Mutating a minibinder against a bacterial DUF1826 protein

The surface that the binder came to cover on its target, a bacterial DUF1826 domain-containing protein, consisted mostly of loops, with contributions from strands and a helical segment. It presented a mixture of charged, polar and nonpolar side chains. All structures and effects on binding described here were computed, not measured in a laboratory.

Target sequence: MHYHNVKQFSDLTSTPFHNEMNAICWERELKGNFEEIVDALPFDGTIKEVNREELLTLSLSEEGQQAREILLNDLSLLEEYGASPVLNLIKSYERDDFFFPTDVYSYHVDRSPIPTSTFLCTYFGAASDILPNDQAEQKILVPEIRNRLKELHDGDKADFDDFLKEHFFDLHYQEKAGAQPINLGNGHLWRLAVDHPDSPSLPCVHRAPIEKDGNTRLLLIC

Starting minibinder, 64 residues: MRIHPFPGFPISAPNGQFYVRVYDDDDDDDDDDKYSLIRESNDEVVETFDSYSEVEDYLIELYK

Here is the predicted structure of the unmutated complex.
């Protein structure tokens, strides 16, 4: 198993990663109407952070109020744990104009100089995918990509491996033939392994979903 | 404002989500890259550094 299901928040935060088991899921069936909250918060642009004050001022049906209480509780759980969760409405992320895909819609791992995890929950809209590490290939090991990156390095005085790390090229992945990505689904709170010093596991390879036109995602992340 | 030749990358941190953009913003006499730390939620540039190691040091100090 590449991920492990748990029954409560304290198990989500306390279950260790090890080797290729690098994702923990607090599996839930959430009540409430999260679409109502999304519809109540129209915005310009592509990403909007939603704060507690905005949530508390919404006039909601009973099912909308249930959804709001879940959002507020999840924010509090993560804050009390010591994380800094944000709640976002997302229409789209920026796409890169680069010779291979490097934006968040392509497979990648998160990196940090300090031990940390990524937590996320999609309450409405498309959810991210994770990819088992034995089904993933680093893009910098693909000969055509690596040769093009050597050409870009020609104007940089750092050695090539330092160049790759300092420009984050080593964090991008692609599927091997026959890969079976796992969708994170709606309502589940996930903890994903990050690439950091002294990690006991491989980092979790994941990607953001392609959004459909007019569909806004409601995502908690930290 | 400059168009950079390299993509950015997201960084997860306890106080929020960030990403780093690498810029080659000079003419020929100074080809050093610049590294901007950007808050994902509002695209605010928090700080710009001359090296990747300075970004890492900043993030480490933030979480002490």

Each mutant was made from the best design so far and compared with it. All mutations were in the binder.

1. The V22→D + E40→M mutant was predicted to perform on par with the starting design, which was retained. It placed a charge in the second strand and removed one from a loop. Neither design could be placed reliably on the target, so contacts offered no explanation.

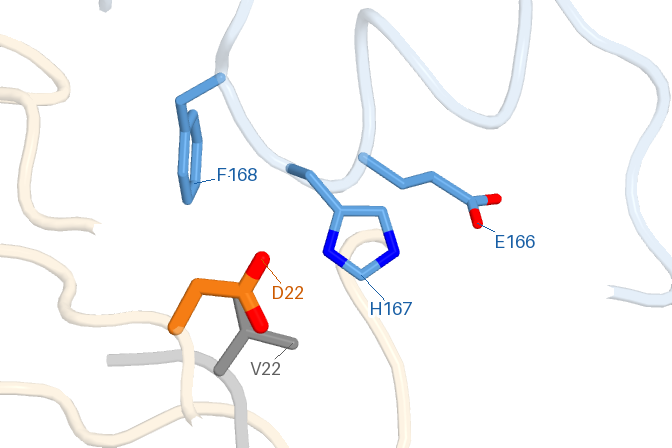
V22→D is shown with target E166, H167 and F168, with the old side chain gray, the new one orange and target residues blue. Each close-up shows one of several predicted models, with close polar atoms joined by dashes; a bond that most other predictions lack is treated as absent in the text.

2. V22→N + S41→E + Y52→H impaired predicted binding and was discarded. It put an amide in the second strand, an acid in a loop and a smaller ring in the helix. The binding mode remained uncertain, leaving the decline unexplained.

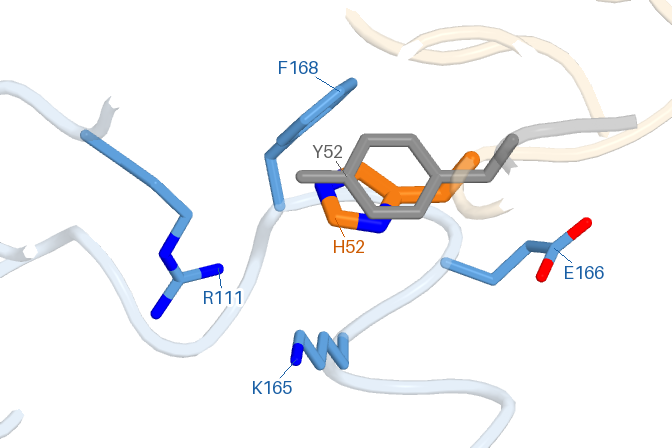
Y52→H is shown with target R111, K165, E166 and F168.

3. With F9→N + V22→N + Y35→H, the binder was expected to associate about as readily as the starting design. Each of the three strands received a more polar residue, but no dependable binding mode emerged, and the mutations were dropped.

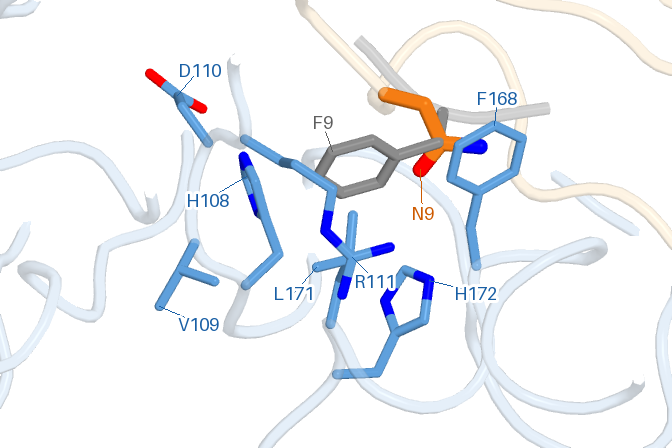
F9→N is shown with target H108, R111, F168 and H172.

4. For S12→A versus the starting design, the prediction was better, and the mutation was kept. The binder now took a defined position. In its first strand, A12 formed a backbone-to-backbone hydrogen bond with target R111, bonded through its backbone to target S112 and packed against target V194. Removing the hydroxyl may have suited this partly nonpolar spot, since burying a polar group costs its interactions with water.

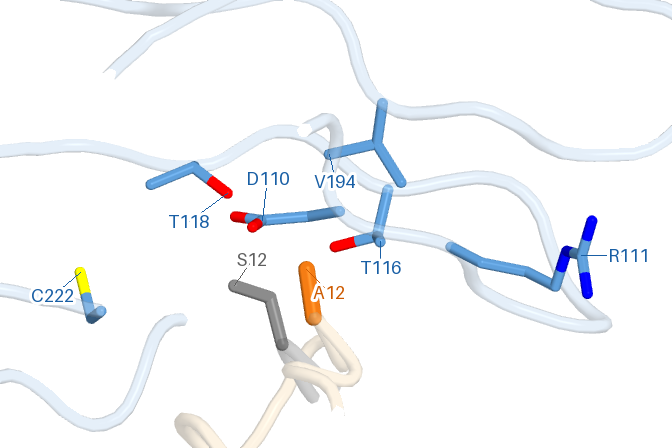
S12→A is shown with target D110, R111, T118 and V194.

5. Against the target, A12→Y + Y35→K performed worse in the model than the best design so far and was rejected. The binder could no longer be placed with confidence. Tyrosine may have been too bulky beside target V194, while lysine removed a third-strand ring that had rested on target F168. Either could have been responsible.

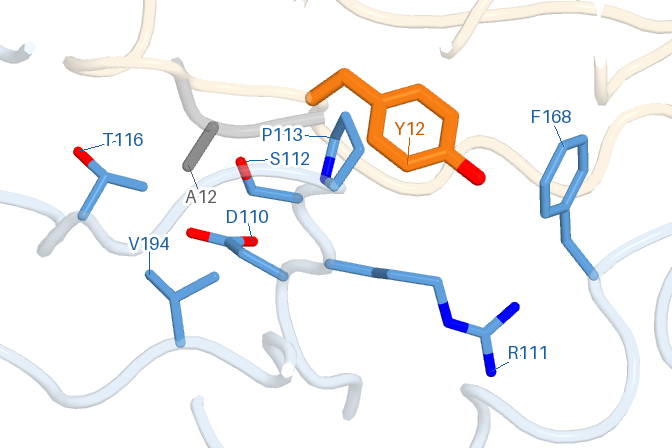
A12→Y is shown with target R111, S112 and V194.

6. I3→K + A12→S + Y35→R + S51→T weakened computed binding and was set aside. In a loop, K3 lost isoleucine's packing against target F163 and H167. S12 gave up target V194 and the backbone bond to R111, while gaining hydrogen bonds to target D110 and T118. R35 exchanged packing on target F168 for a salt bridge to target E166, which loop residue T51 only grazed. The new polar contacts apparently did not repay what was lost.

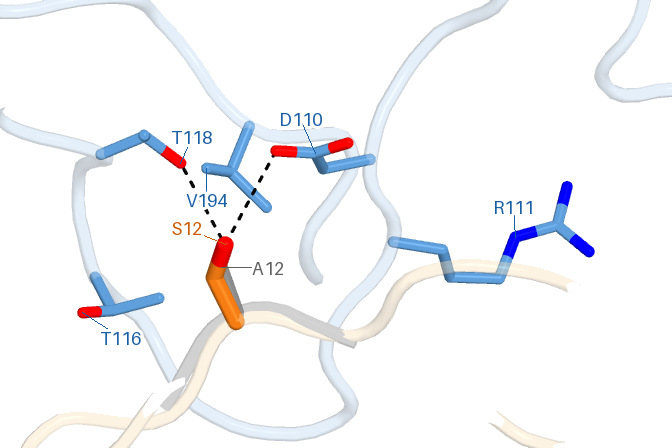
A12→S is shown with target D110, T118 and V194.

7. The F6→S + I11→M + A12→V + A13→T mutant was predicted to associate more readily and became the best design so far. Loop position 6 made little contact before or after, but the first strand packed more extensively. M11 lay against target R111 and F168, whereas isoleucine had only brushed the surface. V12 kept alanine's contacts and added target D110, and T13 reached target I114. Valine and threonine also favor strand conformations, which may have helped, although no mutation was tested alone.

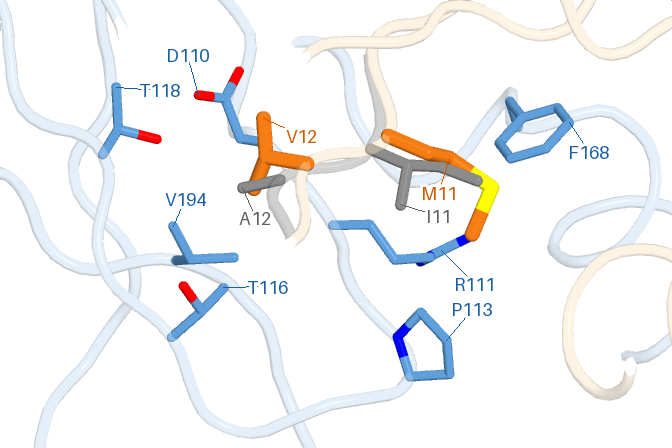
A12→V and I11→M are shown with target D110, R111, F168 and V194.

8. Set against the best design so far, F9→G + Q17→H was computed to be far better and was carried forward. G9 surrendered the ring's packing on target F168 and H172, yet neighboring P10 gained a backbone hydrogen bond with target R111, and binder P7 shifted from target E94 to F98 and T102. In the second strand, H17 kept glutamine's contacts with target I221 and C222 and added T118. Glycine may have let the first strand settle closer, but its contribution could not be separated from that of histidine.

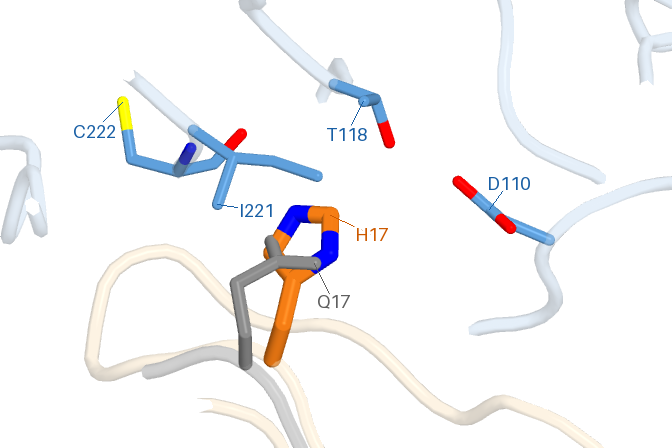
Q17→H is shown with target T118, I221 and C222.

9. The R2→K + N15→A + E40→L mutant was predicted to outperform the best design so far and replaced it. All three positions lay in loops. Position 2 still had no lasting contact, and position 15 still only skimmed target S84. Whereas E40 had scarcely reached target I47, L40 packed against target Y93, and binder Y35 also picked up contact with target F168. Leucine against an aromatic ring was a plausible, though unisolated, source of the gain.

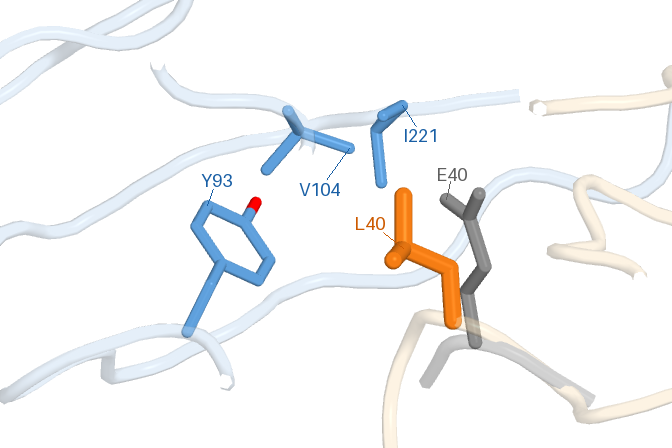
E40→L is shown with target Y93, V104 and I221.

10. H4→I + Y35→H left predicted binding about where it was and was not adopted. Unlike histidine, loop residue I4 engaged the target, packing on its D96 and pairing backbones with its D97. H35 kept the hydrogen bond to the backbone of target E166 but lost contact with F168. Gain and loss may have cancelled.

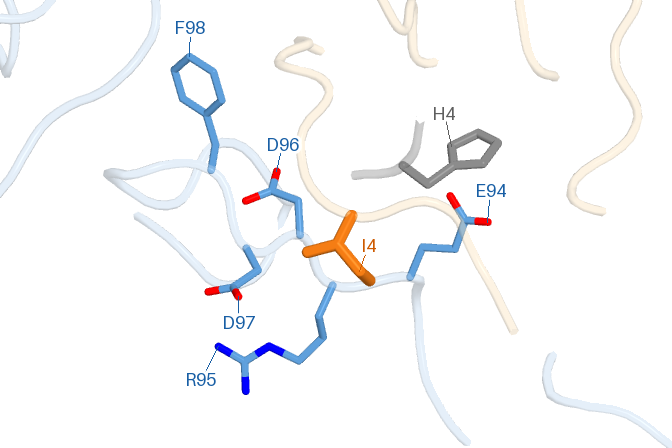
H4→I is shown with target D96, D97 and F98.

11. With M11→G + Y19→F, the binder was expected to associate far less readily, and both mutations were discarded. G11 made a backbone bond with target R111 but had no side chain to replace methionine's packing on target R111 and F168. In the second strand, F19 lacked the hydroxyl that had bonded to the backbone of target T102, and it also lost target V104. Binder P7 and G8 shed contacts too, suggesting that the damage spread beyond the mutated sites.

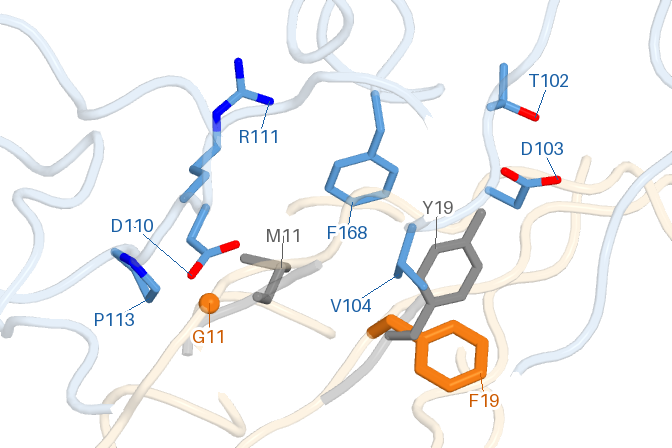
M11→G and Y19→F are shown with target T102, V104, R111 and F168.

12. For P10→V + D33→A + Y52→I versus the best design so far, the prediction was roughly equivalent, and nothing was carried forward. V10 reproduced proline's contacts with target H108, D110 and R111. Loop residue A33 lost a hydrogen bond to target H167, and helical I52 retained target F168 while losing R111, K165 and E166. Either those contacts mattered little, or new ones compensated, such as a hydrogen bond from binder H17 to target T118.

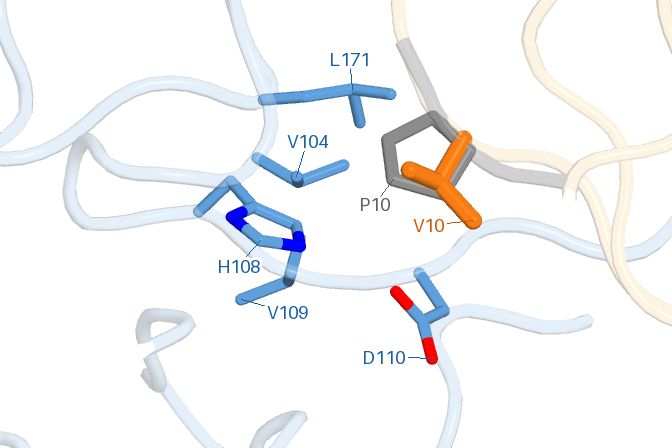
P10→V is shown with target H108, V109 and D110.

13. Against the target, G8→F + G9→T + D31→Y performed worse in the model and was dropped. Each larger side chain found packing: F8 on target D103, V104 and H108, T9 on target F168, and loop residue Y31 on target D156 and K157. However, binder P7 lost target F98, V12 lost target V194, and Y19 lost its bond to target T102. Replacing the glycines probably disturbed the seating of the first strand.

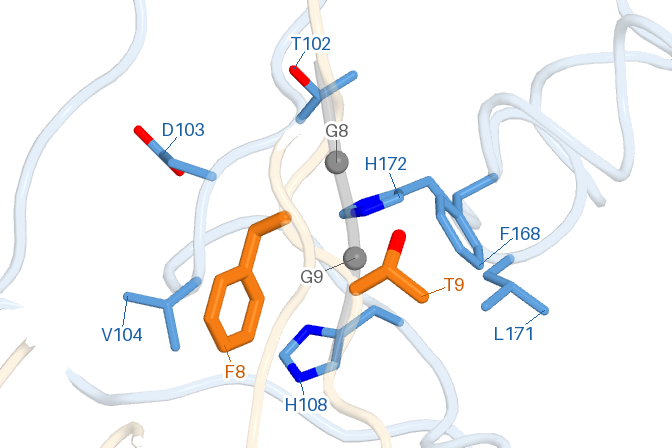
G8→F and G9→T are shown with target D103, V104, H108 and F168.

14. P10→F + M11→E impaired modelled binding and was rejected. F10 kept proline's contacts and extended to target D103 and V104, while binder Y19 lost its hold on target T102 and V104, as though displaced by the new ring. E11 still touched target F168 but no longer packed on R111, and it formed no salt bridge with that arginine despite the opposite charge.

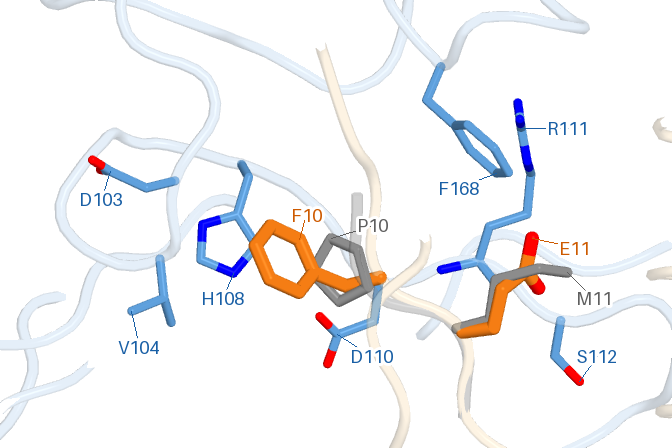
P10→F and M11→E are shown with target D103, V104, R111 and F168.

15. The G9→T mutant was predicted to associate less readily and was not kept. Threonine packed against target H172, which glycine had hardly touched, but binder G8 lost its backbone hydrogen bond to that histidine. As in mutant 13, binder P7 and V12 lost target F98 and V194, respectively. This mutation alone thus sufficed for a decline, probably because its side chain pushed neighboring residues out of position.

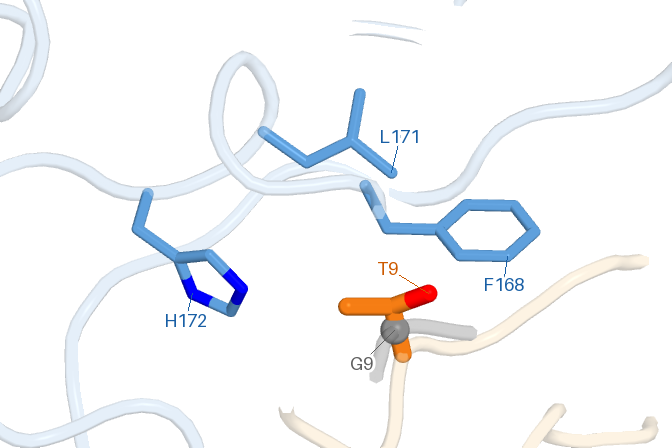
G9→T is shown with target F168, L171 and H172.

The best design overall was mutant 9, which had a confidently modelled interface and was predicted to bind far better than the starting design. It carried R2→K + F6→S + F9→G + I11→M + S12→V + A13→T + N15→A + Q17→H + E40→L.

Final sequence: MKIHPSPGGPMVTPAGHFYVRVYDDDDDDDDDDKYSLIRLSNDEVVETFDSYSEVEDYLIELYK

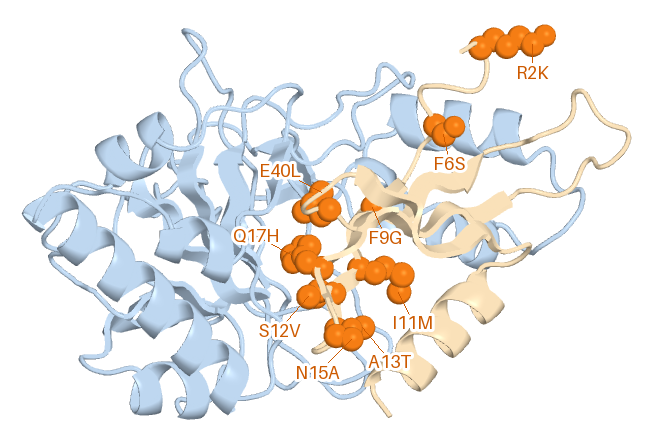
The final complex is shown with the target pale blue, the binder pale orange and side chains that differ from the start as orange spheres.

Above all, the predictions favored a first strand lying closely along the target loop from H108 to I114, with backbone hydrogen bonds from binder positions 10 and 12 to target R111. The preferred strand had glycine at 8 and 9, proline at 10 (valine appeared tolerable), methionine at 11 against target R111 and F168, a small nonpolar residue at 12 against target V194, and threonine at 13 against target I114.

Around that strand, the favored design placed H17 against target T118 and I221, the Y19 hydroxyl on the backbone of target T102, and L40 against target Y93. Binder V20, V22, Y35 and Y52 gathered around target F168, although mutants with histidine at 35 or isoleucine at 52 held level.

The predictions disfavored threonine at 9 and, on the less certain evidence of combined mutations, aromatic rings at 8, 10 or 12, glycine or glutamate at 11, phenylalanine at 19 and a positive charge at 35. Extra contacts tended to bring no predicted benefit when the first strand's established contacts were lost in exchange.